# Side-chain swaps in an antibody against a GreA/GreB domain protein

A tryptophan on a helix near the target's C-terminus is the landmark of this site, offering both a broad aromatic face and a ring NH that can donate a hydrogen bond. The target is the transcription elongation factor GreA/GreB C-terminal domain-containing protein from Candidatus Omnitrophota, and the binder is an antibody Fv. All structures and binding changes here are computational predictions, not experimental observations.

Target sequence: MCIIKKSDYRRIKELIIGYEAGSFPDRQTKKRILFLKEKLNKAKKVDDASLGLVDIVYLNSAVRFKNISTAEEKEYLFVIPKIECKELGRVSVLSNLGIALLGHKKGDTVEVKEFDGSKYSVQILKIQPTSELWIKRLEQYI

Starting antibody: VH: EVQLVESGGGLVQPGGSLRLSCAASGFTFSDSAMVWVRQAPGKGLEWVAFIQEDGRSTYYADTMKGRFTISRDNSKNTLYLQMNSLRAEDTAVYYCTRDNVDTEALDVWGQGTLVTVSS VL: DIQMTQSPSSLSASVGDRVTITCSASSSVKAVYWYQQKPGKSPKPWIYRTSNLESGVPSRFSGSGSGTDFTLTISSLQPEDFATYYCQHARLFRRTFGQGTKVEIK

The predicted pose of the binder on its target:
Amino acid sequence: MCIIKKSDYRRIKELIIGYEAGSFPDRQTKKRILFLKEKLNKAKKVDDASLGLVDIVYLNSAVRFKNISTAEEKEYLFVIPKIECKELGRVSVLSNLGIALLGHKKGDTVEVKEFDGSKYSVQILKIQPTSELWIKRLEQYI
Amino acid sequence: EVQLVESGGGLVQPGGSLRLSCAASGFTFSDSAMVWVRQAPGKGLEWVAFIQEDGRSTYYADTMKGRFTISRDNSKNTLYLQMNSLRAEDTAVYYCTRDNVDTEALDVWGQGTLVTVSS
Amino acid sequence: DIQMTQSPSSLSASVGDRVTITCSASSSVKAVYWYQQKPGKSPKPWIYRTSNLESGVPSRFSGSGSGTDFTLTISSLQPEDFATYYCQHARLFRRTFGQGTKVEIK
């Protein structure tokens, strides 16, 4: 069902380890981490080189999606938490939305669950890579 | 002496097609994202399209509605804009410009090429 | 999508005047970019990330703002400053320009 690049798998596991080593993560963060861990365990892990034919959501991909109920379209780049900035269209891959979309294909309809118990469905419309040079420079800045 | 030189503009009938070219020199073209911006006569600037360094990712203004295709040939240091199903409101000077990776400013502009769409 | 509205659309001023141009975004943005364009010429980059002058831009120019409201200020207008100024926002790789502000000689 979900496919993840081995490099993304390794990097996201390192992010999870960092959260778990931190003192006293809040309850909402714990729930997200548990859900993400379950998703990673069930995902098919593929070599990065073999991914060129499959249009999936991965770390540093730009994703356009539509809320099924409202028909509202949005576009976000899914990044590591360090460079999150929602005003500039960058959302953490560890957010509720990021975790829900990770590893899904173009055309998939995905349910997103919020902490307040509400949920909504989005359809993935387009997935595009990002400039590696640009991402690298952003990750070097605070 | 960083330069961008547009070509391929001209007079075309509504419904027609044109391909614009932009020749780049004085910098490593394959390291730079590129942008098309247009300006209708007496009007302001309007963003048209963006293409990343290796050509894999493209972004378009919603007003183009799939009629325009940005592309690049890094072996020829050339940026392209394929324009199809042209309309009168596409009449404009079309500028080729370079995206600065550090600032994200459009830091180098060509002189522009005029596209006129009329019967 | 974020819309950028410049005010005024045009202004007339004398050499030596202080000039302020505003750029308002339809929702909060991190930064804006400014471009100068003279008649018959291509735009030039002028100010990046709200307040940083491009190389060669005179120190009489400044930029400021945050949230939805941004300004370009010329402290003492010079003859070479008569031009149209555009603000621009970038989100991901998409750009949105304001409609421009024409600065004319009085």

Antibody residues are marked VH or VL and numbered sequentially along each chain; unmarked residue numbers belong to the target. At the start, CDR-H3 meets the helix around Trp134, CDR-H2 follows Gln128 to Ser131, and CDR-L3 reaches from Trp134 to Glu75, Leu88 and their neighbors.

## VH Ser57→Asn

VH Ser57→Asn is computed to be strongly unfavorable relative to the starting design. This CDR-H2 serine hydrogen-bonds to Gln128 and to the backbone of Pro129 while resting against the proline. With asparagine, the antibody has no reliable placement, so its contacts are unknown. The larger amide may not fit where a small hydroxyl does.

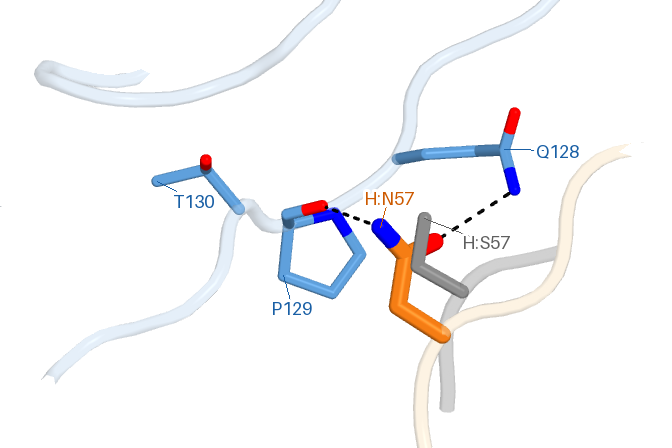
VH Ser57→Asn, with the old side chain in gray, the new one in orange and target residues Gln128, Pro129 and Thr130 in blue. Dashes in these pictures mark polar contacts in a single prediction; only those that persist from model to model count as bonds in the text.

## VL Arg91→Trp

The CDR-L3 swap VL Arg91→Trp is computed to be unfavorable by a wide margin. Arginine hydrogen-bonds to the Glu75 backbone and lies against Leu88 and Gly89. The new complex is too uncertain to interpret, but a rigid double ring may be hard to accommodate while keeping that bond.

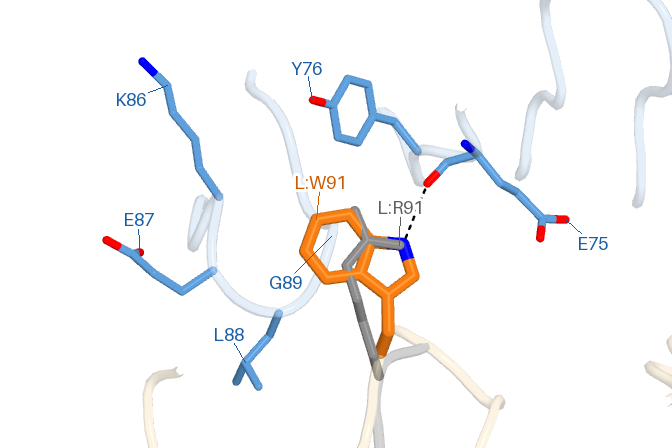
VL Arg91→Trp beside Glu75, Tyr76 and Lys86 through Gly89.

## VH Ser57→Asp

With VH Ser57→Asp, the computed change is large and unfavorable. No dependable binding arrangement emerges to compare with serine's bonds to Gln128 and Pro129. Aspartate is bulkier, charged and unable to donate a side-chain hydrogen bond, any of which could matter so near the target backbone.

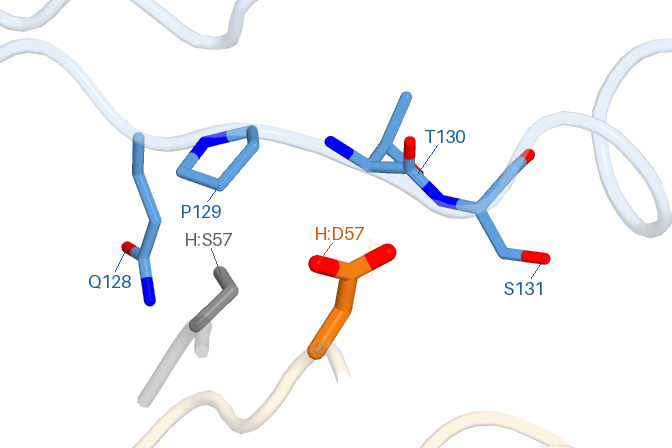
VH Ser57→Asp next to Gln128 through Ser131.

## VL Arg94→Gly

VL Arg94→Gly is computed to be highly unfavorable. Glycine cannot make this CDR-L3 arginine's salt bridge with Glu75, and the antibody's position becomes uncertain. The missing charge pair is a likely cause, though glycine may also loosen the loop.

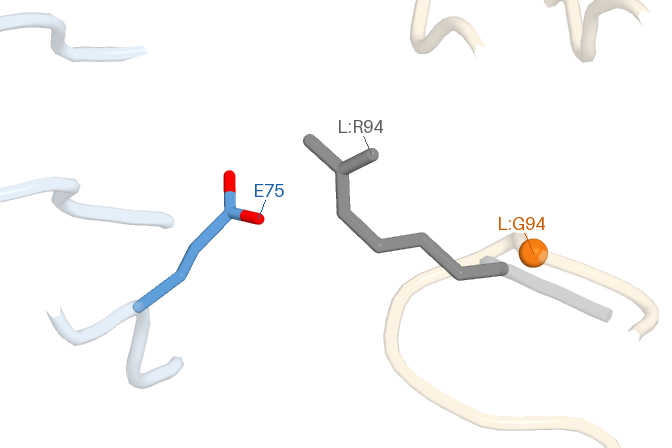
VL Arg94→Gly near Glu75, with the variant overlaid on the earlier design's pose.

## VH Val101→Phe

In CDR-H3, VH Val101→Phe is computed to be neutral and is not kept. Valine sits against Leu133, Trp134 and Arg137, whereas phenylalanine trades Leu133 for Leu138. VH Tyr59 gains contact with Gln128, but VH Glu104 loses both its hydrogen bond and its packing with Trp134. These gains and losses may cancel.

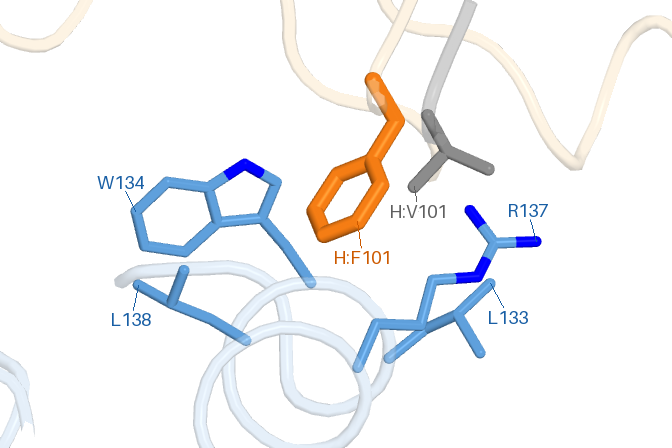
VH Val101→Phe with Leu133, Trp134, Arg137 and Leu138.

## VL Ala31→Gly

Computed binding is about the same after VL Ala31→Gly. Neither residue makes lasting contact with the target from this CDR-L1 position. The bond from VH Ser57 to Gln128 disappears without evident cost, and the starting design remains the best design so far.

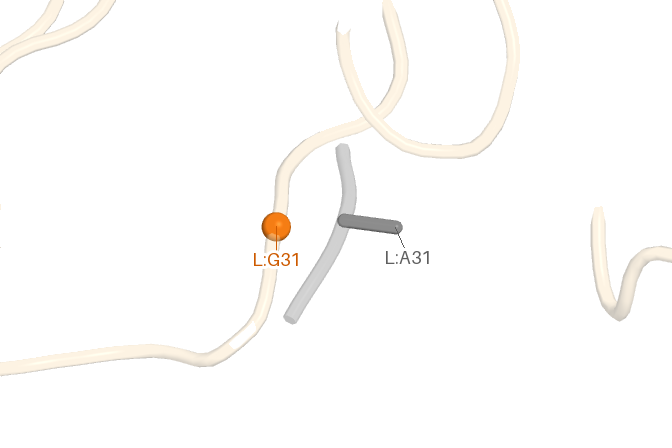
VL Ala31→Gly, with no target residue near enough to show.

## VH Gln52→Asn

Shortening a CDR-H2 side chain through VH Gln52→Asn is computed to be strongly unfavorable. Glutamine hydrogen-bonds to the Ser131 backbone. Asparagine may hold its amide too far back to find a partner, although this design cannot be positioned well enough to tell.

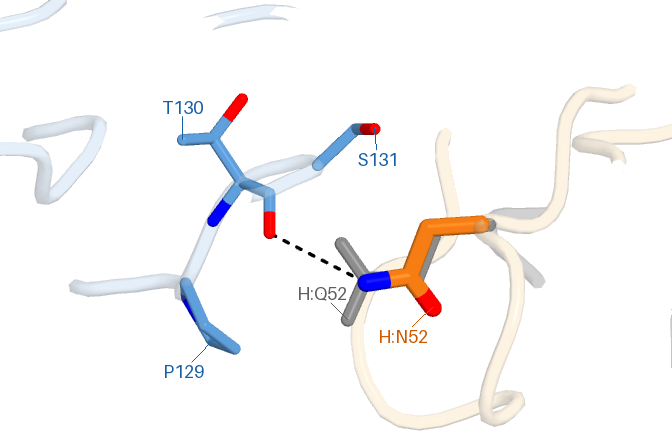
VH Gln52→Asn alongside Pro129, Thr130 and Ser131.

## VL Leu92→Ile

VL Leu92→Ile carries a large, unfavorable computed effect. The CDR-L3 leucine nestles among Glu75, Tyr76, Leu77 and Gly89, and its backbone hydrogen-bonds to that of Leu88. The isoleucine design yields no trustworthy complex. Since the two residues are hydrophobic isomers, shape is the likely issue: isoleucine branches closer to the backbone.

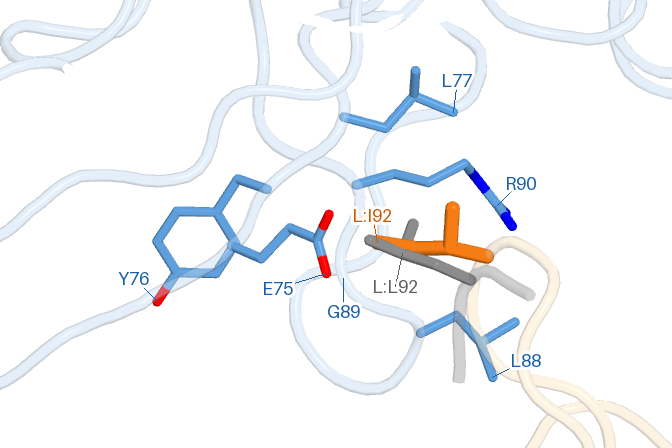
VL Leu92→Ile among Glu75 through Leu77 and Leu88 through Arg90.

## VH Gln52→Ile

VH Gln52→Ile is computed to be favorable and gives the best design so far. Glutamine's bond to the Ser131 backbone gives way to glancing contact with Pro129, Thr130 and Ser131. VH Ser57 loses its Gln128 bond and its packing against Pro129, while VL Arg94 is no longer close to the like-charged Arg64. Less repulsion, or the lower cost of shielding a nonpolar group from water, might help, but the contacts do not clearly explain the gain.

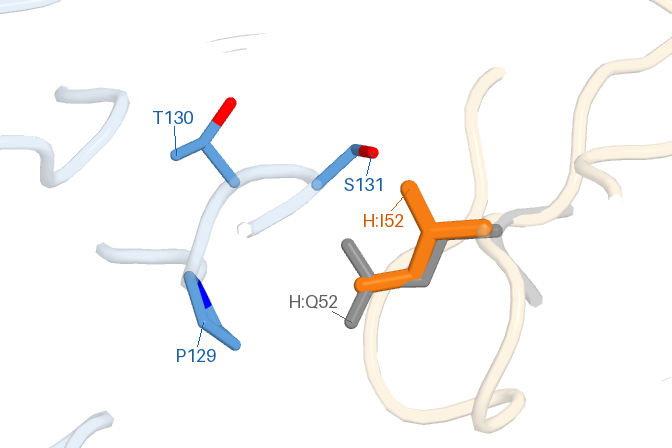
VH Gln52→Ile beside Pro129, Thr130 and Ser131.

## VL Ala90→Tyr

Added to that design, VL Ala90→Tyr is computed to be favorable and is carried forward. Alanine in this CDR-L3 position only grazes Leu88; tyrosine grazes Trp134 as well. Elsewhere, a salt bridge from VH Arg56 to Glu132 is lost, along with the backbone bond from VL Leu92 to Leu88 and the contact of VL Phe93 with Thr130. The ring may fill spare room or support the loop, but these contacts leave the improvement unexplained.

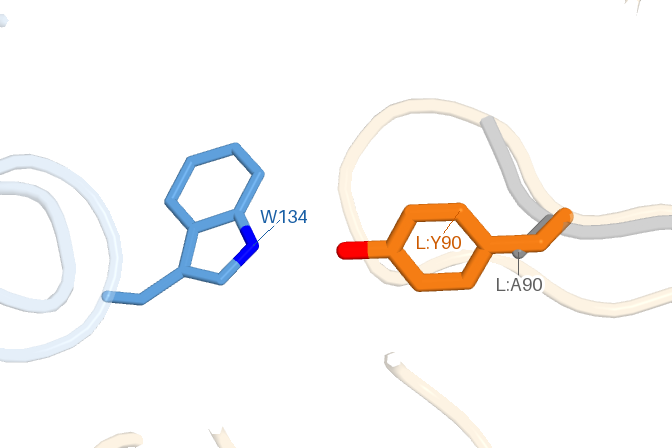
VL Ala90→Tyr near Trp134.

## VH Ile52→Met

Against the best design so far, VH Ile52→Met is computed to be very unfavorable. Isoleucine by now rests on Pro129. Methionine also reaches Thr130 and Ser131, while VH Glu104 stops packing against Trp134. Wider contact brings no benefit here, perhaps because a compact, branched hydrophobe holds the loop better than a flexible one.

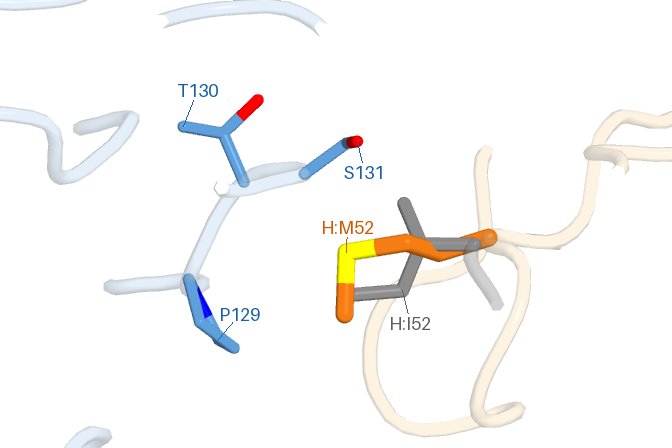
VH Ile52→Met with Pro129, Thr130 and Ser131.

## VH Glu104→Ile

VH Glu104→Ile, in CDR-H3, is computed to be strongly unfavorable. Glutamate both lies against Trp134 and hydrogen-bonds to it, while isoleucine keeps only the packing. With no other contact changing, the loss points to the hydrogen bond, presumably to the ring NH.

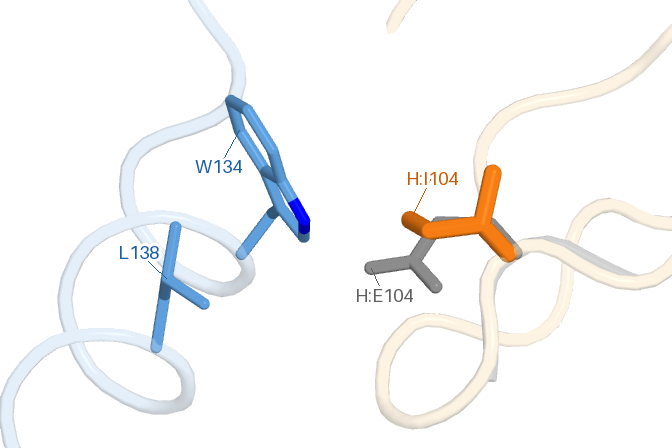
VH Glu104→Ile next to Trp134 and Leu138.

## VH Asp31→Ser

The computed effect of VH Asp31→Ser is negligible, so aspartate stays. Either residue just brushes Leu133 from CDR-H1, suggesting that the charge contributes little at this edge of the site.

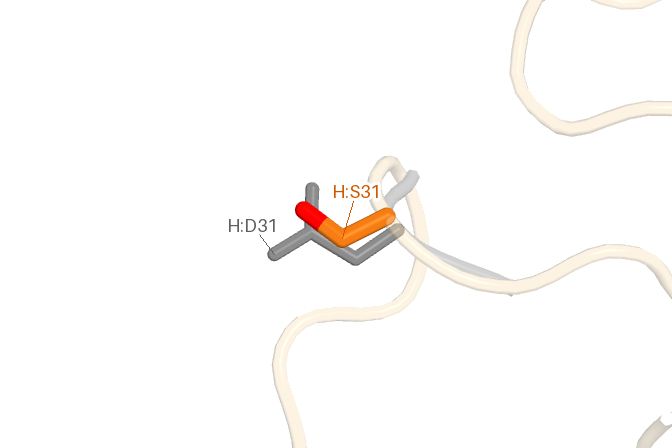
VH Asp31→Ser, with no target residue close enough to be drawn.

## VH Ser57→Val

VH Ser57→Val is computed to be sharply unfavorable. In the best design so far, serine leans on Gln128 and still hydrogen-bonds to the Pro129 backbone. Valine adds bulk, removes the hydroxyl and leaves the binding arrangement unresolved. Together with asparagine and aspartate, it suggests a need for a small hydrogen-bond donor.

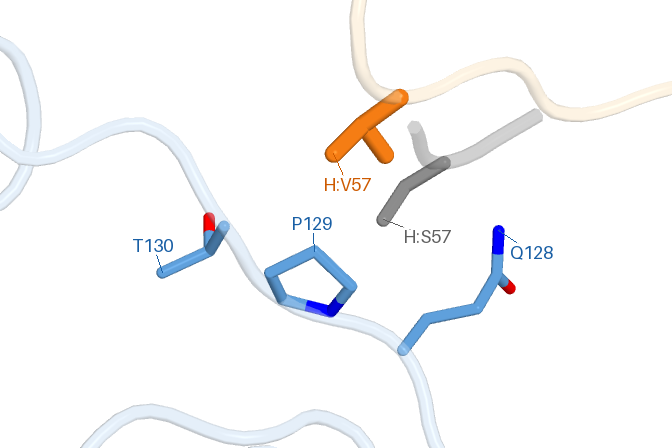
VH Ser57→Val near Gln128, Pro129 and Thr130.

## VH Glu53→Asp

The CDR-H2 swap VH Glu53→Asp is computed to be favorable and joins the best design so far. Aspartate keeps glutamate's hydrogen bond to Ser131 without packing against that residue. VH Ile52 gains contact with Thr130, while packing is lost between VH Glu104 and Trp134 and between VL Leu92 and Gly89. The shorter acid may make the same bond while giving up less freedom of movement.

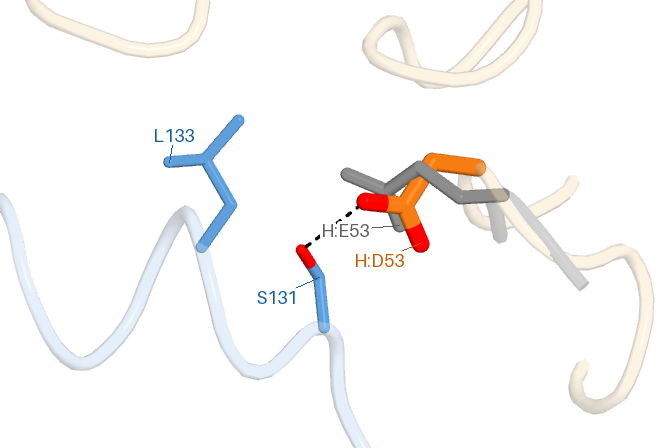
VH Glu53→Asp beside Ser131 and Leu133.

## VL Arg91→Tyr

VL Arg91→Tyr is computed to be roughly neutral, and arginine is retained. Tyrosine preserves the bond to the Glu75 backbone and the contacts with Leu88 and Gly89, and adds Glu87. VH Tyr59 also meets Gln128, and VL Leu92 regains Gly89. Positive charge therefore seems dispensable here, and tryptophan's penalty more likely reflects its bulk or bonding geometry.

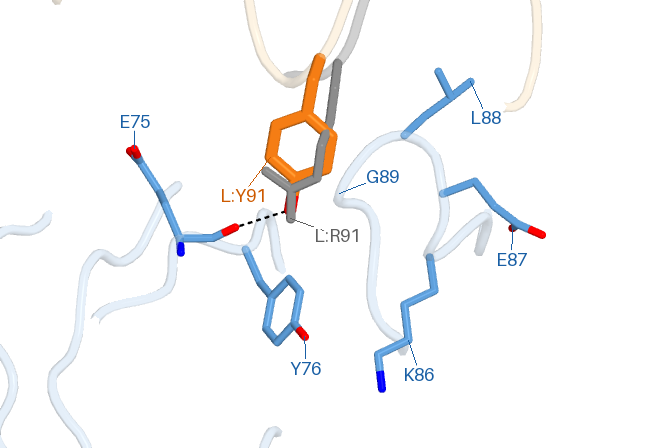
VL Arg91→Tyr with Glu75, Tyr76 and Lys86 through Gly89.

## The final design

The best design overall combines VH Gln52→Ile/VH Glu53→Asp/VL Ala90→Tyr. Together, these swaps are computed to be strongly favorable relative to the start, and the interface is predicted with confidence.

Final antibody: VH: EVQLVESGGGLVQPGGSLRLSCAASGFTFSDSAMVWVRQAPGKGLEWVAFIIDDGRSTYYADTMKGRFTISRDNSKNTLYLQMNSLRAEDTAVYYCTRDNVDTEALDVWGQGTLVTVSS VL: DIQMTQSPSSLSASVGDRVTITCSASSSVKAVYWYQQKPGKSPKPWIYRTSNLESGVPSRFSGSGSGTDFTLTISSLQPEDFATYYCQHYRLFRRTFGQGTKVEIK

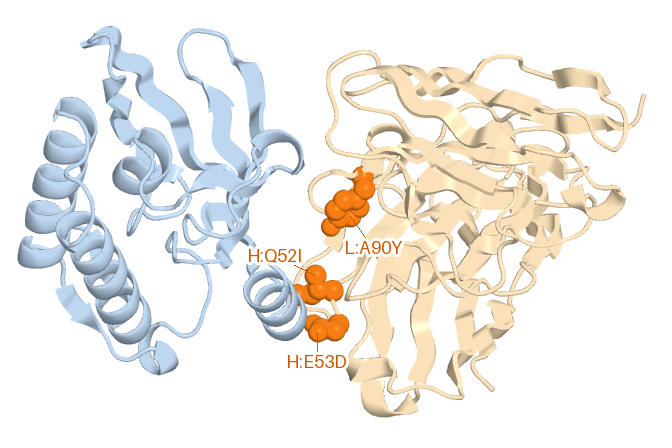
The whole final complex, with the target in pale blue, the antibody in pale orange and the side chains that differ from the start as orange spheres.

## What this target wants from a binder

At Trp134, the predictions favor a hydrogen-bond acceptor, glutamate at VH 104, over nonpolar contact alone. VH Val101 and VL Phe93 supply hydrophobic packing, with no net gain from phenylalanine at VH 101. VH Asp102 forms a salt bridge with Arg137, though neither it nor VL Phe93 is tested by a swap.

Along Gln128 to Ser131, they favor compact CDR-H2 side chains: isoleucine at VH 52, aspartate at VH 53 to bond with Ser131, and serine at VH 57 to bond with the Pro129 backbone. They argue against asparagine or methionine at VH 52, and against asparagine, aspartate or valine at VH 57.

Around Glu75 and Leu88, they favor arginine or tyrosine at VL 91 to reach the Glu75 backbone, leucine at VL 92 for packing, and arginine at VL 94 for the salt bridge. Tyrosine is preferred to alanine at VL 90 despite its light contact. Predicted binding suffers with tryptophan at VL 91, isoleucine at VL 92 or glycine at VL 94. Across the site, the predictions favor fitting shapes and well-placed polar groups over simply touching more of the target.